Researcher: The surface this nanobody covers spans strands, loops and a helical stretch of a DUF1902 domain-containing protein from Parvibaculum sp.

The target sequence is: MAGRLVIRAEWDEEAKVWIATSEDLPGLVTEAATVEQLIERAKAVIPELLEANGIAWDSSTPIHIMADRVEKFEATH

The starting nanobody is: QVQLQESGGGLVQAGGSLRLSCAASGTTVSSNIMGWYRQAPGKQREWVAGILRGGRTVYADFVKGRFTISRDNAKNTVFLQMNSLKPEDTAVYYCNRNPNGEALGGGPWGKGTQVTVSS

Predicted complex (target, then binder):
Amino acid sequence: MAGRLVIRAEWDEEAKVWIATSEDLPGLVTEAATVEQLIERAKAVIPELLEANGIAWDSSTPIHIMADRVEKFEATH
Amino acid sequence: QVQLQESGGGLVQAGGSLRLSCAASGTTVSSNIMGWYRQAPGKQREWVAGILRGGRTVYADFVKGRFTISRDNAKNTVFLQMNSLKPEDTAVYYCNRNPNGEALGGGPWGKGTQVTVSS
Repeated sequence: MAGRLVIRAEWDEEAKVWIATSEDLPGLVTEAATVEQLIERAKAVIPELLEANGIAWDSSTPIHIMADRVEKFEATH
Repeated sequence: QVQLQESGGGLVQAGGSLRLSCAASGTTVSSNIMGWYRQAPGKQREWVAGILRGGRTVYADFVKGRFTISRDNAKNTVFLQMNSLKPEDTAVYYCNRNPNGEALGGGPWGKGTQVTVSS
């Protein structure tokens, strides 16, 4: 049993949004302009997804957000 | 009122292909995160694939590589191209939308379209 729920936040450069998915919670698919908004949207649906997938959960189970975004470093002058 | 109509199912041999369609009215598919779901007899409905408002696609692990979700905004229709079908893909397939971050779709479910894969 995992001691946490992992949500992966991935930046979509074309759409300018963060996309949330989770291997622990199949069907979690949402998007938001900021990571803060993304977390709020994900938290709103996690209880329903836990019930739908038959996953045991209590209030001590942490949600782990892992954000992935590629940026270029510009060192030109 | 939002209505979603699935079509394109049928009986196909293992290794075959089908293209499912989901025609929408009362909503715009590009304004929503859209998804395909399936339910086999005696099992819970499970998420298969999603397409985000910007067009980015995501897939459940069990179908990645074999299925492709897409949409045609002019026809207000979402598609699921299913290749390399296996008997375990046998299920009723449904589309739904998720405009407000709801867990398993936001609207009433349609009747679905039956996909049967024979060995």

Modeller: Structures and outcomes alike are computed here, so each verdict rests on a prediction rather than an assay. Numbering is sequential along each chain, with no antibody scheme. Each variant is compared with its parent sequence, the best design so far.

Researcher: What do R56K and N100D do together? In CDR2, R56 forms a salt bridge with target E10 and rests on I19; in CDR3, N100 has no steady partner.

Modeller: Predicted affinity increases, and both substitutions enter the parent sequence. K56 keeps arginine's contacts, while D100 pairs with target R41. Binder N98 gains a hydrogen bond to the target's V29 backbone, although binder A103 and L104 lose their helix packing. The added charge pair may help, but neither substitution is isolated.

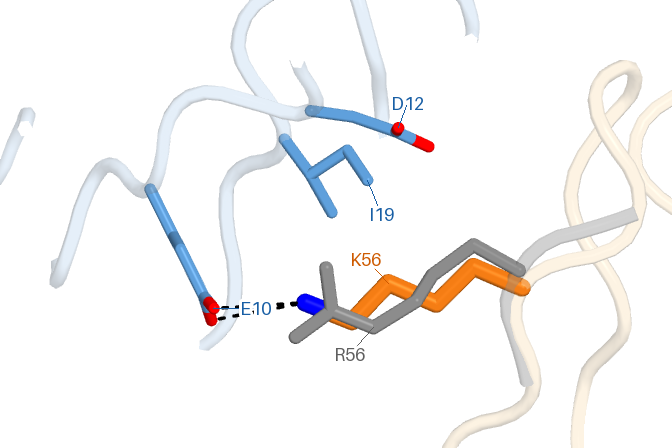
R56K beside target E10, D12 and I19, with the old side chain gray, the new orange and target residues blue. Each close-up shows one of several predicted models, with close polar atoms joined by dashes; only those that persist from model to model count as bonds in the text.

Researcher: And L52Y? This CDR2 leucine lies against target I19, V29 and E31.

Modeller: Predicted affinity is about level, so leucine stays. Tyrosine trades E31 for T21 and hydrogen-bonds to the target backbone at A20 and T30. The cost of burying its hydroxyl may offset those gains.

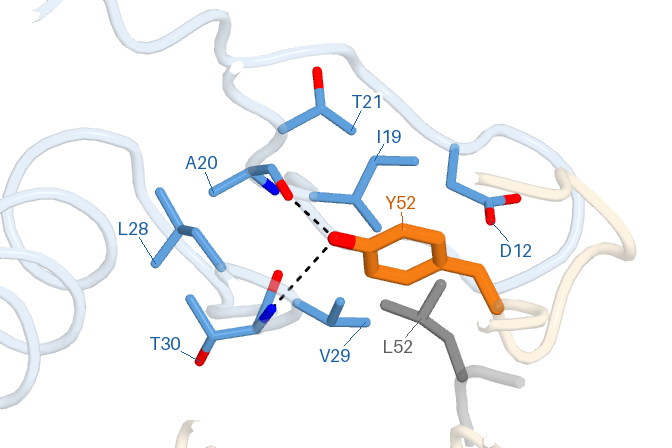
L52Y with target I19, A20, T21, V29 and T30.

Researcher: What about N98F, replacing the CDR3 asparagine bonded to the target's V29 backbone?

Modeller: It is predicted to impair binding. Phenylalanine cannot make that hydrogen bond and only grazes target G27 and V29, so it probably offers too little packing in exchange.

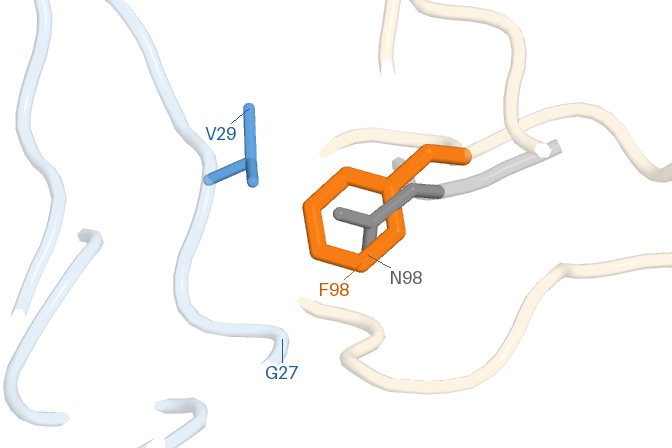
N98F near target G27 and V29.

Researcher: Take R53H with A103N. R53 in CDR2 forms a salt bridge with target E31, and the backbone of A103 in CDR3 hydrogen-bonds to target E48.

Modeller: The calculation has no clear preference, and the parent sequence stands. H53 hydrogen-bonds to E31, while N103 has no lasting contact. Binder P99 reaches target V45 and binder E102 pairs with target R41, possibly compensating.

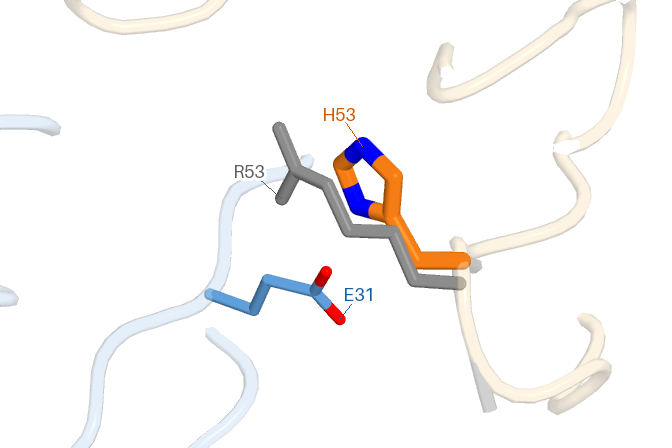
R53H beside target E31.

Researcher: How does L52F fare, changing the leucine on target I19, V29 and E31?

Modeller: It is predicted to improve binding and joins the parent sequence. F52 covers target I19, T21 and V29, while binder A103 and L104 regain target L49 and A52. A hydrophobic ring with no hydroxyl to bury seems to suit this largely nonpolar patch.

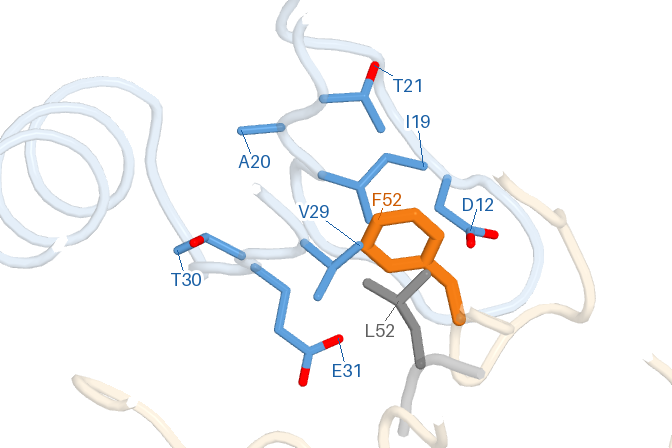
L52F with target I19, T21, V29 and E31.

Researcher: What of F52Y with K56R? F52 sits on that patch, and K56 meets target E10 and I19.

Modeller: Predicted affinity decreases. Y52 adds target T30 and a hydrogen bond to the A20 backbone, R56 keeps the salt bridge, and binder V58 loses target T21. The hydroxyl may be a liability, consistent with the earlier tyrosine variant, but arginine could also contribute.

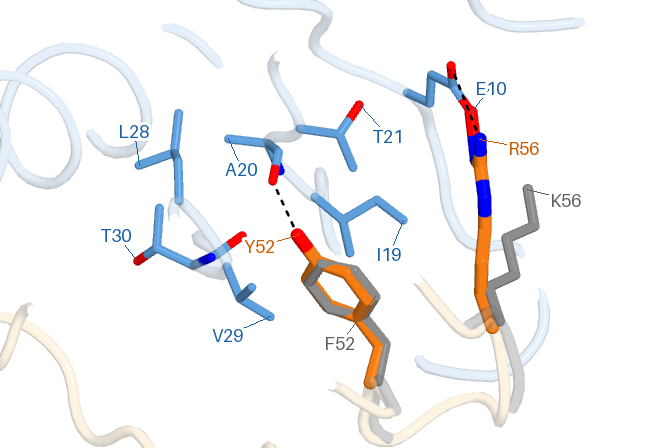
F52Y and K56R with target E10, I19, A20, T21 and T30.

Researcher: And G54Y with N98I? G54 in CDR2 just brushes target D12, E14 and A15; N98 bonds to the V29 backbone.

Modeller: The calculation strongly disfavors this variant. Y54 contacts target D12, A15, V17 and I19, I98 rests on V29 without the hydrogen bond, and the binder shifts, taking F52 and V58 off target T21. Bulk at 54 may force that move, though the two effects cannot be separated.

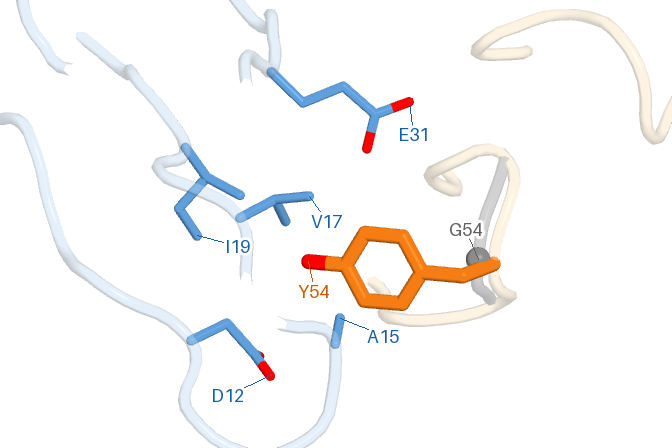
G54Y near target D12, A15, V17 and I19, with the old binder laid onto the new pose.

Researcher: What happens with D100G, at the aspartate paired with target R41?

Modeller: Predicted affinity hardly moves, and D100 stays. Glycine loses the salt bridge, but its backbone hydrogen-bonds to target T30. Either that compensates or the charge pair contributes little.

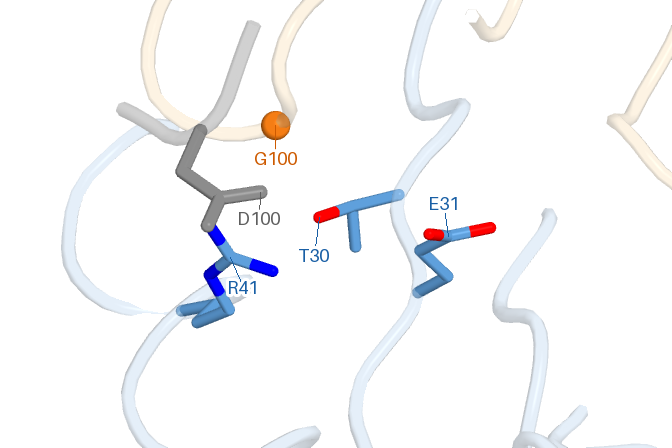
D100G with target T30, E31 and R41.

Researcher: Consider F52L with G54A, changing the ring on target I19, T21 and V29 and the glycine near D12, E14 and A15.

Modeller: Predicted affinity decreases sharply. L52 exchanges target T21 for E31, and A54 presses on A15. Leucine was already less favored than phenylalanine, so the added methyl's share is uncertain.

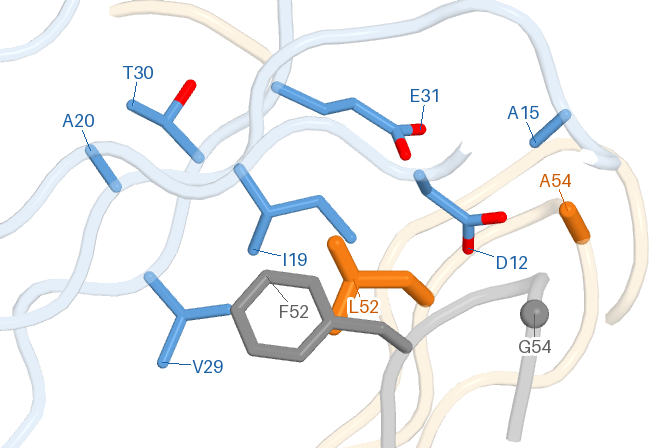
F52L and G54A with target A15, I19, V29 and E31.

Researcher: What about G54R alone, where glycine skims target D12, E14 and A15?

Modeller: It is predicted to impair binding severely. Arginine touches A15 and forms no salt bridge with either nearby acid, while binder F52 loses target T21. The site may lack room for a side chain, or need a backbone shape that glycine adopts most easily.

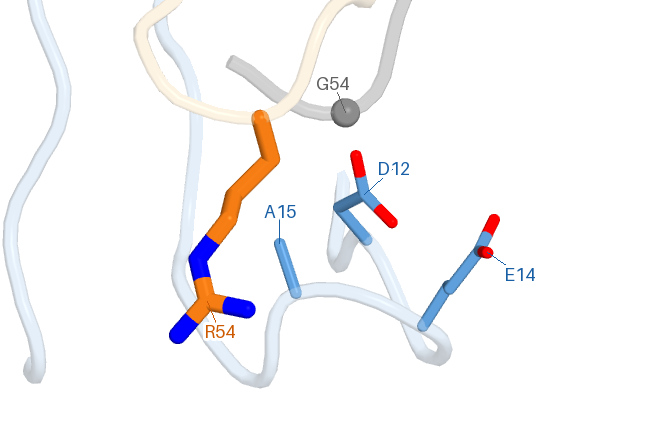
G54R beside target D12, E14 and A15.

Researcher: And I33V with N98Y? I33 in CDR1 contacts target V29, T30 and E31, and N98 bonds to the V29 backbone.

Modeller: Predicted binding is essentially unchanged, so neither is kept. V33 loses T30, Y98 lies against V29, and the backbone of binder R53 gains a hydrogen bond to target E31. These new contacts may make up for asparagine's lost bond.

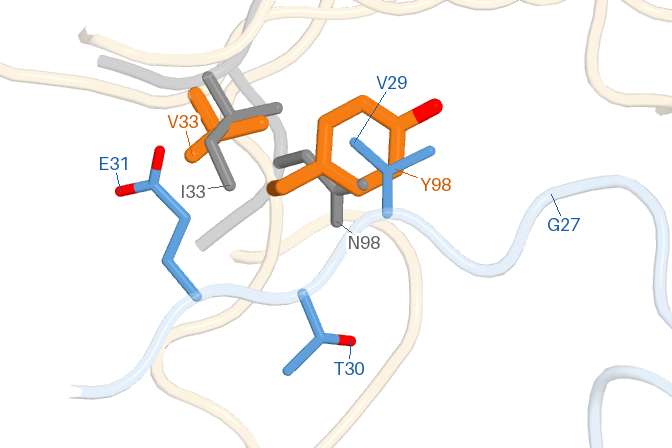
I33V and N98Y with target V29, T30 and E31.

Researcher: How about G54L with G101I? These glycines lightly touch the target, G54 at D12, E14 and A15, and G101 in CDR3 at V45 and E48.

Modeller: The pair is heavily disfavored by the calculation. The binder cannot be placed reliably, so there are no contacts to explain the result.

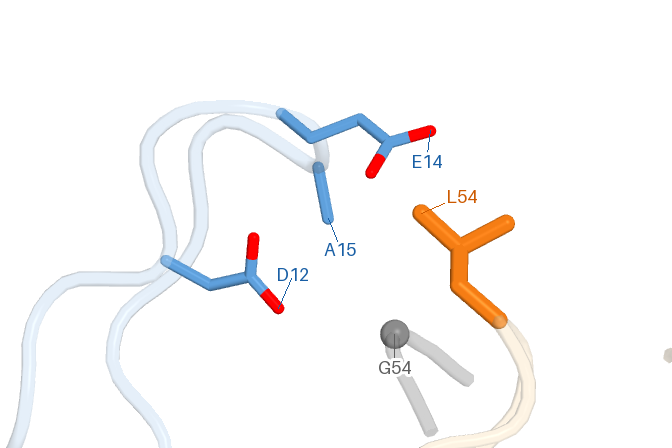
G54L with target D12, E14 and A15.

Researcher: What does V58N do to the CDR2 valine resting on target T21?

Modeller: Predicted affinity decreases. Asparagine still touches T21, and binder L104 adds target E48, so the contacts offer no clear explanation. A polar amide may simply fit less well against threonine's methyl group.

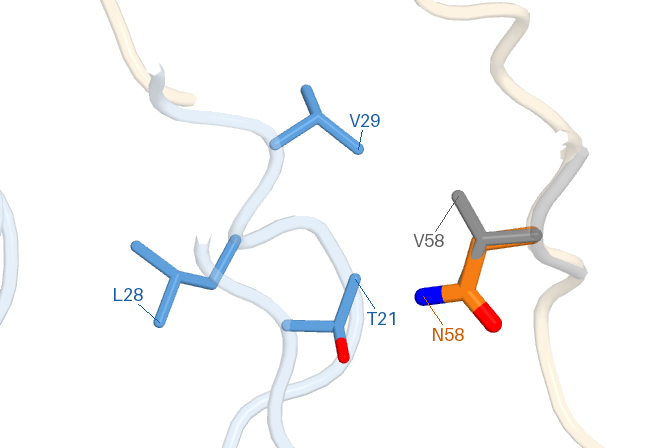
V58N near target T21, L28 and V29.

Researcher: Take G54P with L104I. G54 borders target D12, E14 and A15, while L104 in CDR3 leans on target L49 and A52.

Modeller: There is a large decrease in predicted affinity. P54 meets D12 and A15, and I104 leaves its hydrophobic partners for target E48. Proline's constrained backbone, the altered helix packing or both could be responsible.

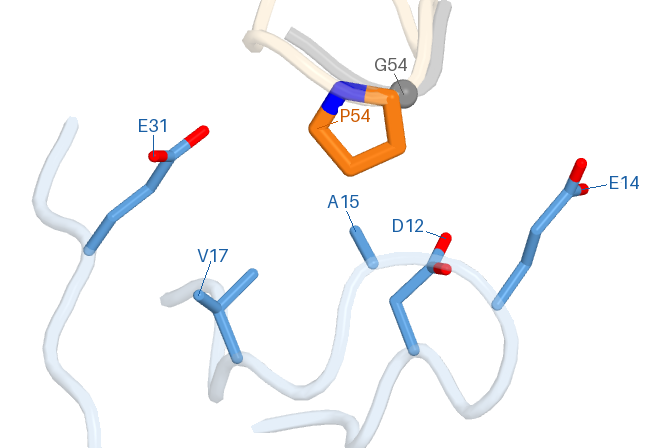
G54P beside target D12, E14 and A15.

Researcher: And R53Y? The arginine touches target A15 and forms a salt bridge with E31.

Modeller: This is predicted to impair binding greatly. Tyrosine stays against E31 but loses the charge pairing and A15. Histidine, tolerated in an earlier double substitution, still hydrogen-bonded to E31, so a polar bond to that acid may be what matters.

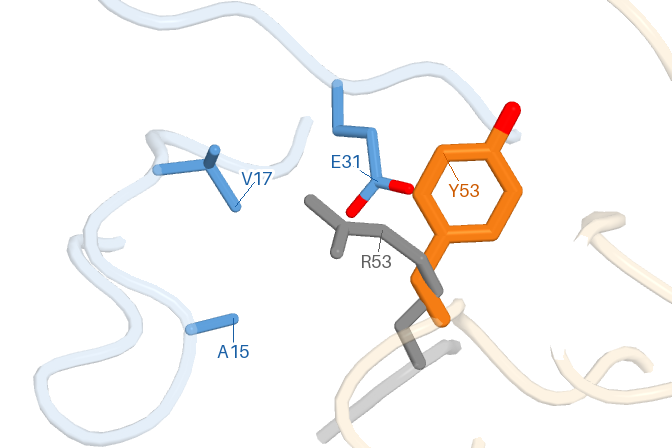
R53Y with target A15, V17 and E31.

Researcher: What of G54V, at the glycine bordering target D12, E14 and A15?

Modeller: Predicted affinity decreases steeply. Valine contacts D12 and A15, and no contacts are lost elsewhere. As with arginine, crowding or backbone strain is a plausible cause, and would fit every variant that replaces this glycine.

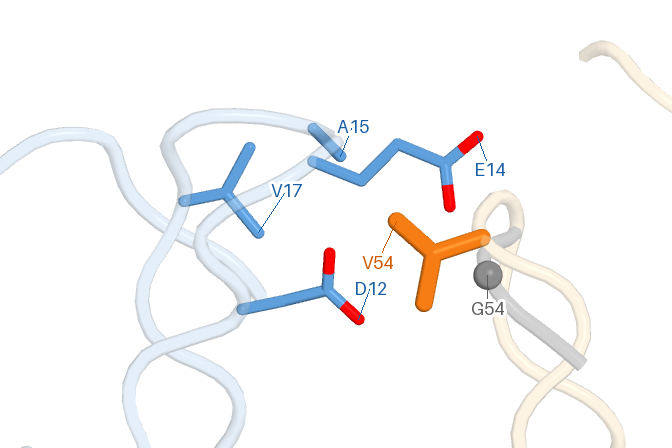
G54V near target D12, E14, A15 and V17.

Researcher: How does A103S fare? The alanine nestles against target V45, E48 and L49.

Modeller: The calculation rates it about even, and alanine stays. Serine keeps L49 and hydrogen-bonds to the target backbone at G27 and V29, apparently a fair trade for the lost helix packing.

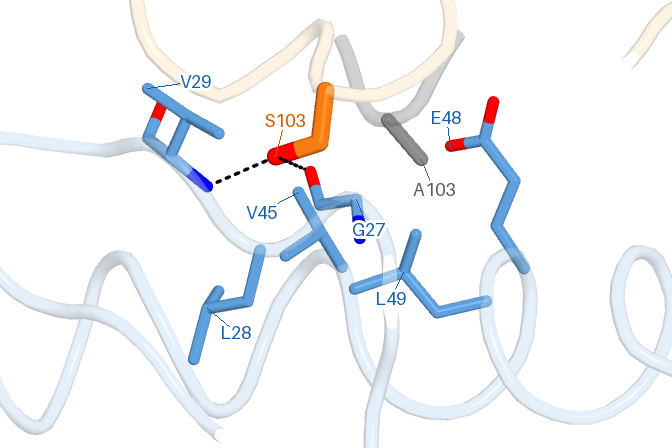
A103S with target G27, V29, V45, E48 and L49.

Researcher: And F52S, replacing the ring across target I19, T21 and V29?

Modeller: It is strongly disfavored by the calculation. Serine reaches only I19 and is probably too small and polar to cover the patch.

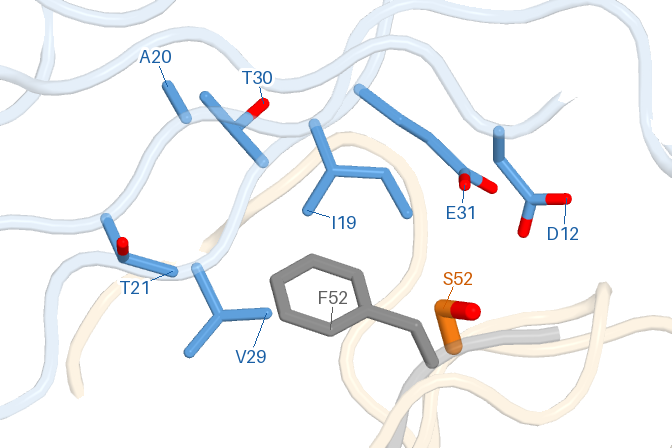
F52S with target I19, T21 and V29.

Researcher: Which design comes out best overall?

Modeller: The variant carrying L52F, R56K and N100D. Its predicted binding is far better than the starting nanobody's, with moderate confidence in the modelled interface.

Its sequence is: QVQLQESGGGLVQAGGSLRLSCAASGTTVSSNIMGWYRQAPGKQREWVAGIFRGGKTVYADFVKGRFTISRDNAKNTVFLQMNSLKPEDTAVYYCNRNPDGEALGGGPWGKGTQVTVSS

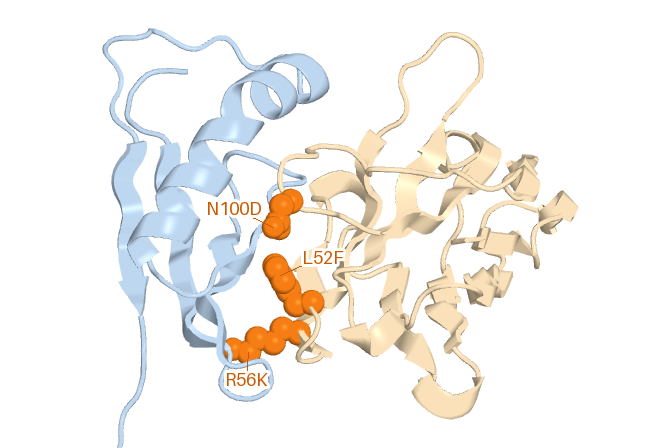
The whole final complex, with the target pale blue, the binder pale orange and side chains that differ from the start as orange spheres.

Researcher: What does this target want from a binder?

Modeller: The predictions favor a CDR2 with phenylalanine at 52 over target I19, T21 and V29, a side chain at 53 that bonds to target E31, glycine at 54, and nonpolar valine at 58 against target T21. K56 pairs with target E10, though its advantage over arginine is never isolated. Binder I33 and framework W47 also contact target V29.

In CDR3, the favored design has N98 bonding to the target backbone and A103 and L104 against the helix, while the D100 salt bridge appears replaceable. The predictions argue against replacing G54, and against serine at 52, tyrosine at 53, asparagine at 58 or phenylalanine at 98.